The target is an MT-A70 family methyltransferase from Actinomycetes, or possibly one domain of it. Its binding site draws together helices, strands and loops, and mixes nonpolar side chains with charged ones.

Target sequence: MREDKTTNETGVGAAGPHPPESKRYKTILADPPWDIQQQGGYGAGRHYPLMSIDEICSLRVDRLADDNAHLWLWTTNAALPAAQDVIQAWGFRYVNLVTWVKPRLGLGVYLRNASEQLLFAVRGRAPILYRSQPTWLFAPVQEHSHKPEEAYAVIERCSPAPRVELFARRTRPGYDVWGNQVSCDVAL

Starting minibinder, 65 residues long: SRLSPKEQERARQRAKGRPKLIAFIRKLLAQGMTRAQVRIAVTLMPSFEYFSDAQIEAIYDEVAQ

Co-folded model of the target and the binder:
Amino acid sequence: MREDKTTNETGVGAAGPHPPESKRYKTILADPPWDIQQQGGYGAGRHYPLMSIDEICSLRVDRLADDNAHLWLWTTNAALPAAQDVIQAWGFRYVNLVTWVKPRLGLGVYLRNASEQLLFAVRGRAPILYRSQPTWLFAPVQEHSHKPEEAYAVIERCSPAPRVELFARRTRPGYDVWGNQVSCDVAL
Amino acid sequence: SRLSPKEQERARQRAKGRPKLIAFIRKLLAQGMTRAQVRIAVTLMPSFEYFSDAQIEAIYDEVAQ
């Protein structure tokens, strides 16, 4: 029942009607469909709509995030430099990463990919829940390009609910999800 | 009205965008999305940045009737 009034004259009387509660997330996990190669006409990931870096940066992830929040952002090694720009555009500051070490060589022109990076970034004053997490995990490649359960274990150990997964391919208990069939005709 | 020039511009942009937001919400509901999924999708889109959370909820309720 306590009210703090400003020293300036306001038109606001006693407690007025409150709008419906907006949900803000303390943990955001994202796996954007990076379009790094910019392949004309062919597009890497033909079965999967790719997004330019500018399109990814333009998403208002900052409006989903709590003022004190964690971001976990998947990136390929090729997209790593652009991912830093995305973190900043979304209103987070980069802190560190966890490398997913895969047991099998992937494709590549110069080097053969055997890792992916899970970037960790923070907004505001958002302490990590588990202070002894090492910066690597080892897990086999999953079917359908799913990320490994070991990565979710890292996120859930380190970062609090409420959680949202962006560009999600599956539901998961404890996460609100966005992705897969949300790539619709509406411009970003 | 006593709206600042910025607030007047935001109101114009909301009026321009309202039919698009209605159409977008209808499309998402037809795809079977939950209220939470629709809110996330609308919030992420820069096209709808001029709508407050309360305004989005009100339009959702109008469409979902």
């Amino acid at each position: 029942m306590r009210e703090d009034k400003t020293t300036n004259e306001t038109g606001v009387g006693a407690a007025g009607p409150h709008p419906p509660e907006s949900k803000r997330y303390k943990t955001i996990l994202a796996d954007p469909p990076w379009d790094i190669q910019q392949q004309g006409g062919y597009g890497a990931g033909r079965h999967y709509p790719l997004m330019s870096i500018d399109e990814i940066c333009s998403l208002r992830v900052d409006r989903l995030a709590d003022d004190n929040a964690h971001l976990w952002l998947w990136t390929t090694n090729a997209a790593l430099p652009a991912a830093q720009d995305v973190i900043q555009a979304w209103g987070f500051r980069y802190v560190n990463l966890v490398t997913w070490v895969k047991p099998r060589l992937g494709l590549g022109v110069y080097l053969r990919n055997a890792s992916e990076q899970l970037l960790f970034a923070v907004r505001g004053r958002a302490p990590i829940l588990y202070r002894s997490q090492p910066t690597w995990l080892f897990a086999p490649v999953q079917e359908h390009s799913h990320k490994p359960e070991e990565a979710y274990a890292v996120i859930e150990r380190c970062s609090p609910a409420p959680r949202v997964e962006l560009f999600a391919r599956r539901t998961r208990p404890g996460y609100d999800v966005w992705g897969n069939q949300v790539s619709c005709d509406v411009a970003l | 009205s006593r709206l600042s020039p910025k607030e007047q511009e935001r109101a114009r942009q909301r009026a321009k965008g309202r039919p698009k937001l209605i159409a977008f919400i209808r499309k998402l509901l037809a795809q079977g999305m939950t209220r939470a999924q629709v809110r996330i999708a609308v919030t992420l889109m820069p096209s709808f940045e001029y709508f407050s959370d309360a305004q989005i909820e009100a339009i959702y309720d109008e469409v979902a009737q």

All structures and binding outcomes here are computed predictions, with no laboratory measurement behind them. Every mutation is made in the binder, and each mutant is compared with the baseline, the best design up to that point.

## Position 47

Does changing serine 47 to glutamate leave binding intact? No, it is predicted to impair binding. Ser47 sits in a loop and only grazes the target's Ala187 and Leu188, and with glutamate the binder has no reliable placement. A longer, negative side chain may be hard to accommodate beside these nonpolar residues. The starting design remains the baseline.

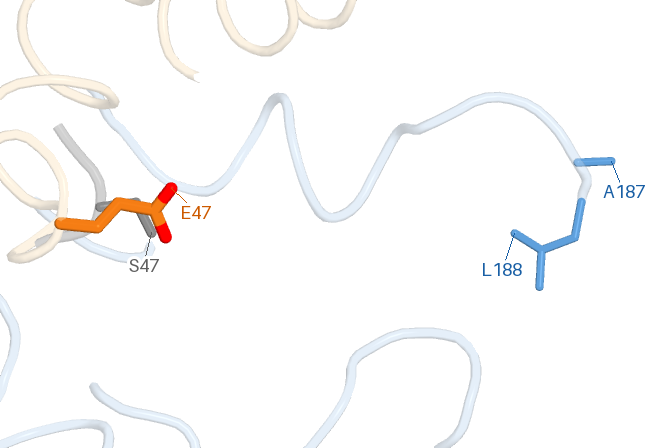
Serine 47 to glutamate, with the old side chain in gray, the new one in orange and the target's Ala187 and Leu188 in blue. Dashes in these pictures mark polar contacts in a single prediction; the text goes by what most predictions agree on, which may be fewer bonds.

## Position 43

Is the threonine 43 to isoleucine mutant worth synthesizing for tighter binding? Yes, the prediction suggests it is. Both side chains rest against the target's Arg63 and Leu64 from the second helix, but isoleucine lacks the hydroxyl and probably suits the leucine and the arginine's carbon stem better.

The binder also shifts. Its Met33 leaves the target's Val182, while its Arg39 settles against the target's Lys23 and hydrogen-bonds to that residue's backbone, coming near the like charge of the target's Arg24. This mutant becomes the baseline.

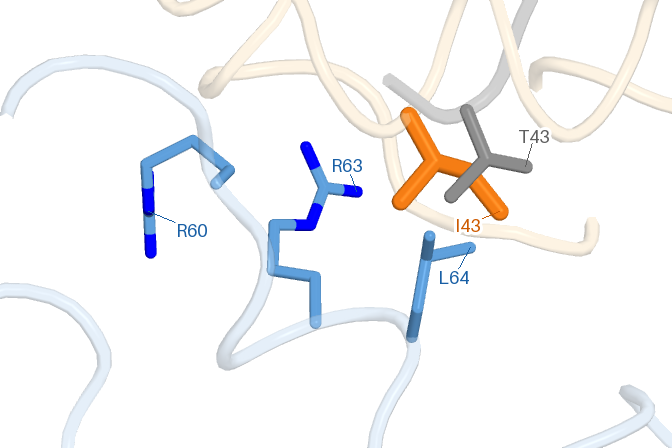
Threonine 43 to isoleucine, beside the target's Arg60, Arg63 and Leu64.

## Positions 40 and 46

How would isoleucine 40 to aspartate, together with proline 46 to glycine, change the interaction? It is expected to weaken greatly, so neither mutation is kept. Ile40, in the second helix, lies against the target's Leu64 and Trp178, and Pro46, in the following loop, meets the target's Ser58. The mutant has no convincing bound arrangement. Burying a charge and loosening a loop could both be costly, and this pairing cannot separate them.

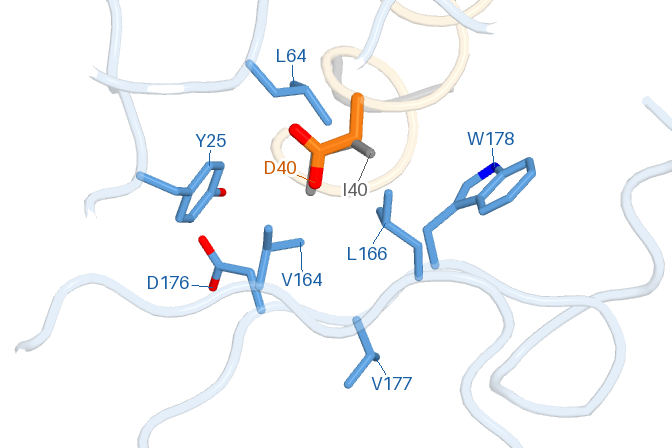
Isoleucine 40 to aspartate, overlaid on the baseline's pose near the target's Tyr25, Leu64 and Trp178.

## Positions 44 and 49

With leucine 44 to proline and glutamate 49 to glutamine, does the binder hold on as well as before? No, its predicted hold is far weaker. Leu44, in the second helix, nestles among the target's Leu59, Val61, Leu64, Leu166 and Trp178 and shares a backbone-to-backbone hydrogen bond with Arg60. The binder's loop residue Glu49 forms a salt bridge with that same arginine.

The mutant cannot be placed with confidence. Proline may distort the helix and underfill the pocket, while glutamine removes a charge, and either could be responsible. The baseline stands.

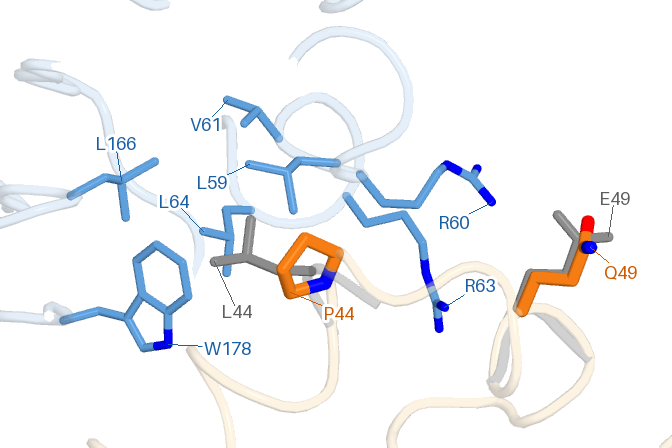
Leucine 44 to proline and glutamate 49 to glutamine, overlaid on the baseline's pose near the target's Arg60, Leu64 and Trp178.

## Position 31

Does the glutamine 31 to lysine mutant bind more tightly than the baseline? Yes, it is predicted to, and it becomes the new baseline. Gln31, in the first helix, brushes the target's Ser183, Cys184 and Asp185. The binder shifts, and its lysine makes no lasting contact in this mutant. Longer-range attraction to the target's Asp185 is conceivable, but the contacts do not explain the gain.

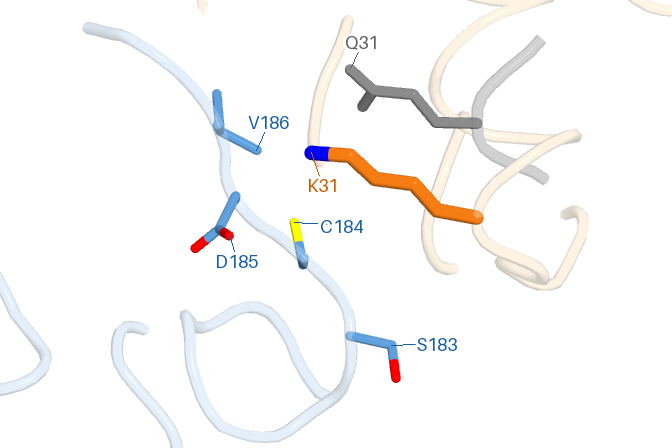
Glutamine 31 to lysine, near the target's Ser183, Cys184, Asp185 and Val186.

## Position 57

Does glutamate 57 to alanine leave binding intact? No, it severely impairs computed binding, and the glutamate stays. In the baseline, this third-helix residue only skims the target's Glu21, yet the alanine mutant has no dependable position on the target. So faint a contact does not account for so large a loss.

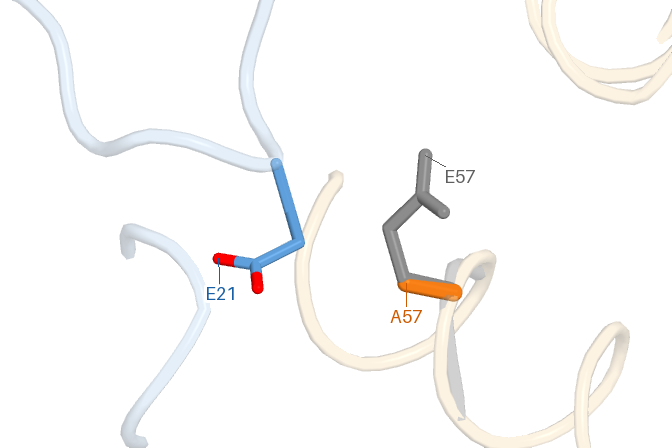
Glutamate 57 to alanine, overlaid on the baseline's pose beside the target's Glu21.

## Position 44

Is the leucine 44 to phenylalanine mutant worth making for a tighter grip? No, it is predicted to bind far worse. The baseline's leucine fits among the target's Leu59, Val61, Leu64 and Trp178, its backbone bonded to that of Arg60, whereas phenylalanine leaves the binding mode uncertain. Both side chains are nonpolar, so the ring's size and shape are the likely trouble. Leucine is retained.

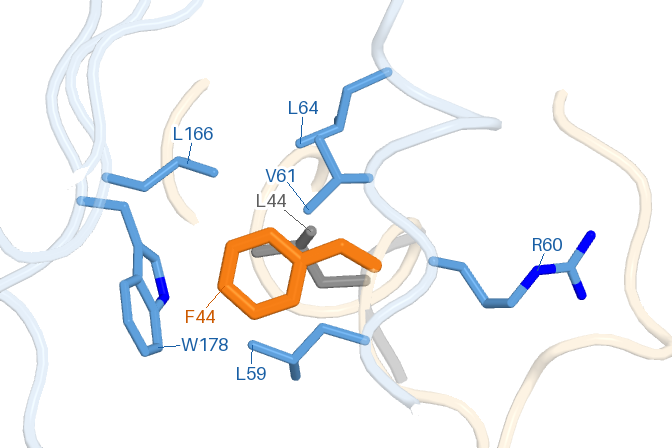
Leucine 44 to phenylalanine, among the target's Leu59, Val61, Leu64, Leu166 and Trp178.

## Position 36

How would alanine 36 to glutamate change the interaction? By the prediction, hardly at all, and the baseline is unchanged. Ala36, in the second helix, scarcely reaches the target's Asp176. Glutamate gains a hydrogen bond to the target's Tyr25 but brings its negative charge close to that aspartate, and the two effects may cancel.

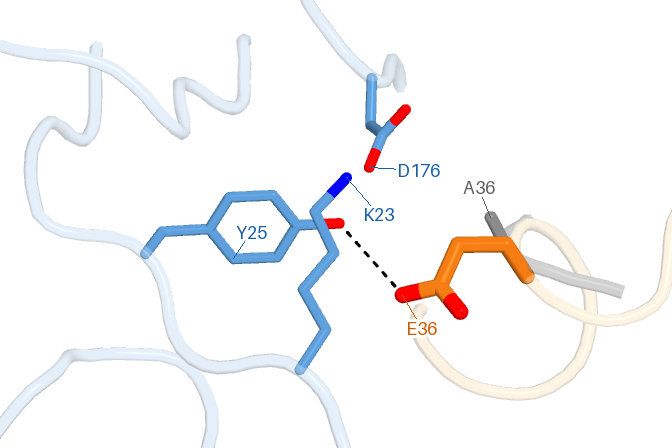
Alanine 36 to glutamate, near the target's Lys23, Tyr25 and Asp176.

## Positions 33 and 36

With methionine 33 to lysine and alanine 36 to glutamate, does the binder still hold on as well? Yes, and its modelled hold is even better. In the loop before the second helix, Met33 only grazes the target's Ser183, whereas lysine forms a salt bridge with the target's Asp185. Glu36 again bonds to the target's Tyr25 near Asp176, and the binder shifts, bringing its Phe24 against the target's Ala187.

Since Glu36 alone makes little difference, the lysine probably supplies the gain, although it may need the glutamate to do so. Both mutations enter the baseline.

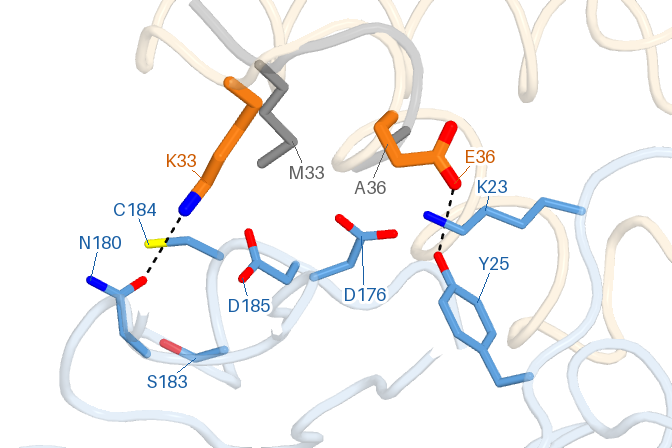
Methionine 33 to lysine and alanine 36 to glutamate, with the target's Tyr25, Asp176, Ser183 and Asp185.

## Position 41

Does the alanine 41 to phenylalanine mutant bind more tightly than the baseline? No, it is expected to bind much less tightly. Ala41, in the second helix, lightly touches the target's Trp178 and Asp185. The new ring presses against the target's Trp178, Val182 and Val186, but the binder's Phe24 loses the target's Ala187. The added bulk may disturb the neighbouring fit even as it makes contacts of its own. Alanine stays.

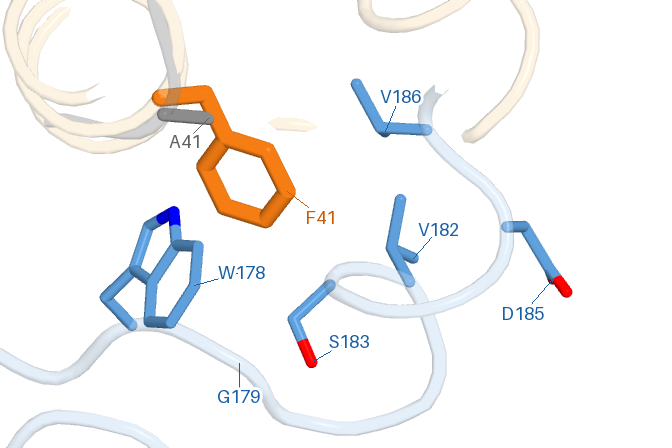
Alanine 41 to phenylalanine, beside the target's Trp178, Val182 and Val186.

## Position 55

Does glutamine 55 to glutamate leave binding intact? Yes, predicted binding is essentially untouched. Neither side chain keeps a contact with the target from this spot in the third helix, which is probably why the new charge matters little. The mutation is not carried forward.

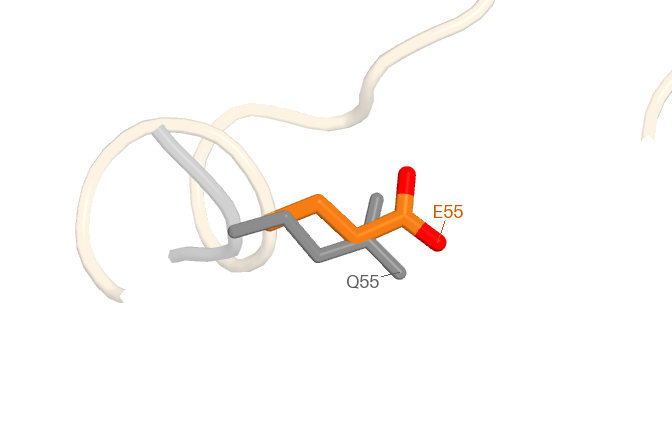
Glutamine 55 to glutamate, with no target residue close enough to draw.

## Position 52

Is the serine 52 to threonine mutant worth synthesizing to improve affinity? Probably not, as computed binding looks unchanged. Ser52, in the loop before the third helix, just brushes the target's Arg63, and threonine has no persistent contact. There seems to be little to lose here, and the baseline keeps serine.

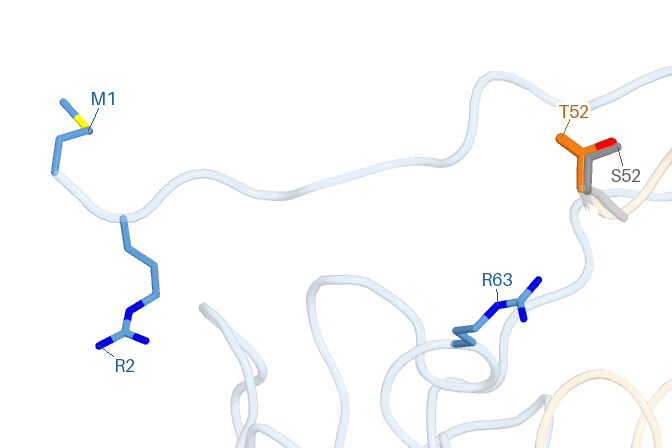
Serine 52 to threonine, with the target's Met1, Arg2 and Arg63.

## Position 53

How would aspartate 53 to asparagine change the interaction? It is predicted to weaken it sharply. From the third helix, Asp53 rests on the target's Ser22 and forms a salt bridge with its Arg63. Asparagine is nearly the same size but neutral, and with it no trustworthy complex emerges. That points to the charge as the important feature, and aspartate stays.

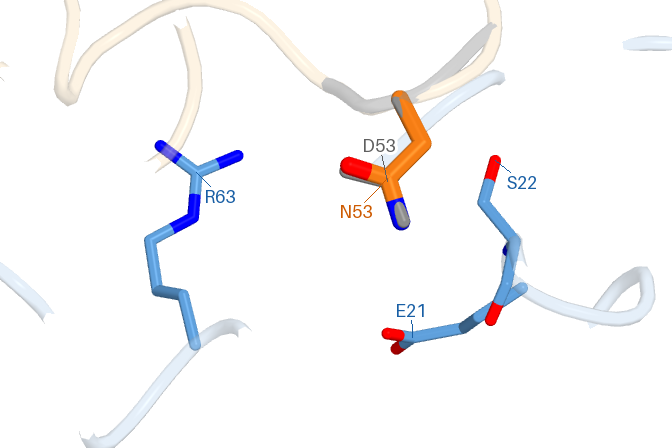
Aspartate 53 to asparagine, overlaid on the baseline's pose near the target's Glu21, Ser22 and Arg63.

## Position 24

Does the phenylalanine 24 to aspartate mutant hold on as well as the baseline? No, it is modelled as holding on far less well, and is set aside. The ring extends from the first helix across the target's Asp185, Val186 and Ala187, while the mutant has no reliable placement. Aspartate presumably gives up that broad nonpolar contact and may also repel the target's Asp185.

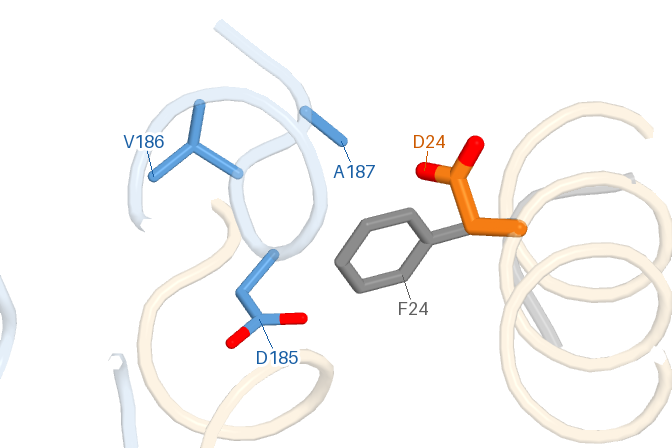
Phenylalanine 24 to aspartate, overlaid on the baseline's pose beside the target's Asp185, Val186 and Ala187.

## Position 51

Does phenylalanine 51 to glutamate make binding tighter? No, predicted binding is weaker, so phenylalanine remains. This loop residue hydrogen-bonds through its backbone to the target's Arg63, whereas glutamate keeps no stable contact. That arginine instead meets the binder's Tyr50 and Ile43 backbone, and the binder's Glu49 and Asp53 lose their salt bridges to the target's Arg60 and Arg63. The ring may therefore support the loop shape that lines up those charges.

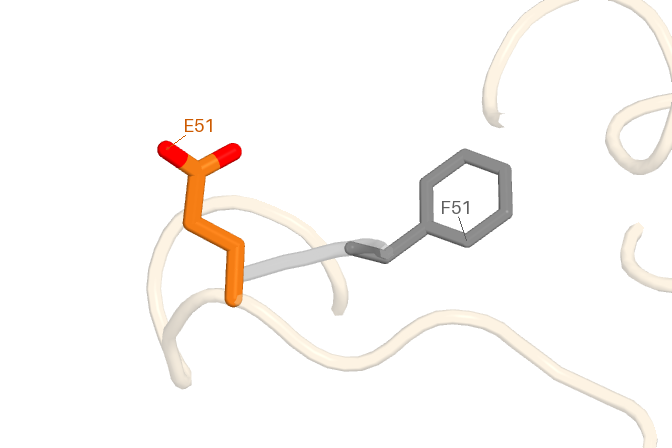
Phenylalanine 51 to glutamate, with the baseline binder overlaid on the new pose and no target residue close enough to draw.

## Position 39

Does arginine 39 to leucine leave binding intact? No, it is expected to impair binding badly. Arg39, in the second helix, lies along the target's Lys23 and hydrogen-bonds to its backbone. A leucine side chain cannot make that bond, which may be why the mutant's position on the target is uncertain. The baseline keeps arginine.

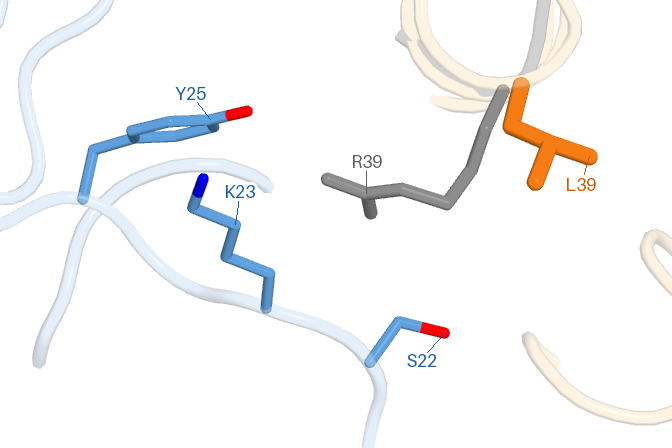
Arginine 39 to leucine, overlaid on the baseline's pose near the target's Ser22, Lys23 and Tyr25.

## Position 49

Is the glutamate 49 to tyrosine mutant worth making for tighter binding? No, its computed binding is far worse, and it is dropped. Glutamate's salt bridge with the target's Arg60 gives way to glancing contacts with that residue and its neighbour Arg63. The binder's Arg39 also comes close to the target's similarly charged Arg24. The lost charge pair is the likeliest cause, perhaps compounded by that repulsion.

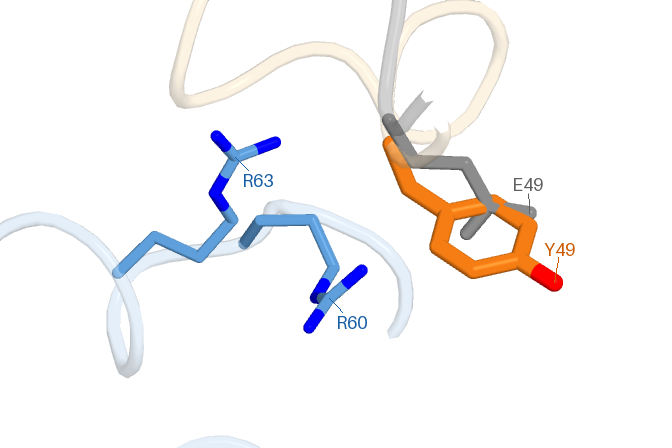
Glutamate 49 to tyrosine, beside the target's Arg60 and Arg63.

## Position 43

How would isoleucine 43 to tryptophan change the interaction? The prediction is a much weaker one, so isoleucine stays. Ile43 fits against the target's Arg63 and Leu64, but the tryptophan mutant finds no convincing fit. Taken with the threonine comparison, this suggests room for a moderate nonpolar side chain but not for a bulky double ring.

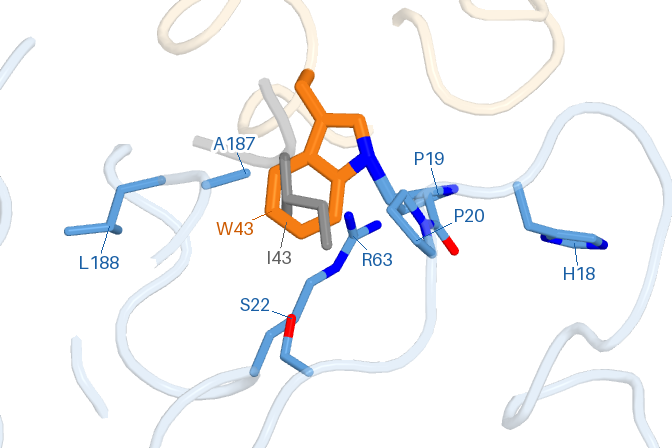
Isoleucine 43 to tryptophan, with target residues including Pro20, Ser22, Arg63 and Leu188.

## The design and its interface

The best design of the series carries threonine 43 to isoleucine, glutamine 31 to lysine, methionine 33 to lysine and alanine 36 to glutamate. It is predicted to bind far better than the start. Its interface is modelled with confidence, and its Lys31 now rests against the target's Cys184.

Final sequence: SRLSPKEQERARQRAKGRPKLIAFIRKLLAKGKTREQVRIAVILMPSFEYFSDAQIEAIYDEVAQ

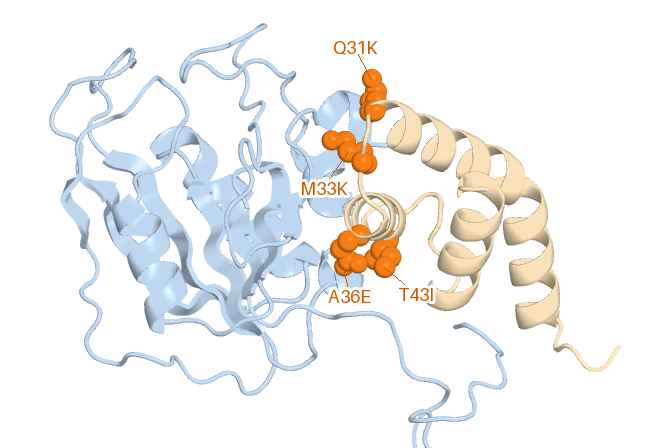
The whole final complex, with the target in pale blue, the binder in pale orange and the side chains that differ from the start as orange spheres.

## What this target wants

The predictions favor a nonpolar centre built from medium-sized side chains. The binder's Leu44 fills the pocket lined by the target's Leu59, Val61, Leu64, Leu166 and Trp178, with the binder's Ile40 and Ile43 alongside and a small alanine at 41. From the first helix, the aromatic Phe24 covers the target's Asp185 to Ala187.

Around that centre, they favor complementary charges: acidic binder residues at 49 and 53 for the target's Arg60 and Arg63, and lysine at 33, tested only with Glu36, for the target's Asp185. They also prefer arginine at 39, which bonds to the backbone of the target's Lys23. The binder's Lys31, Phe51 and Glu57 do better than the alternatives tried, for reasons less evident from their side-chain contacts.

The predictions argue against bulky rings at binder positions 41, 43 and 44, acidic residues at 24, 47 and 51, and removing the charge at 39, 49, 53 or 57. Aspartate at 40, proline at 44 and glycine at 46 are also suspect, though each appears only alongside another mutation.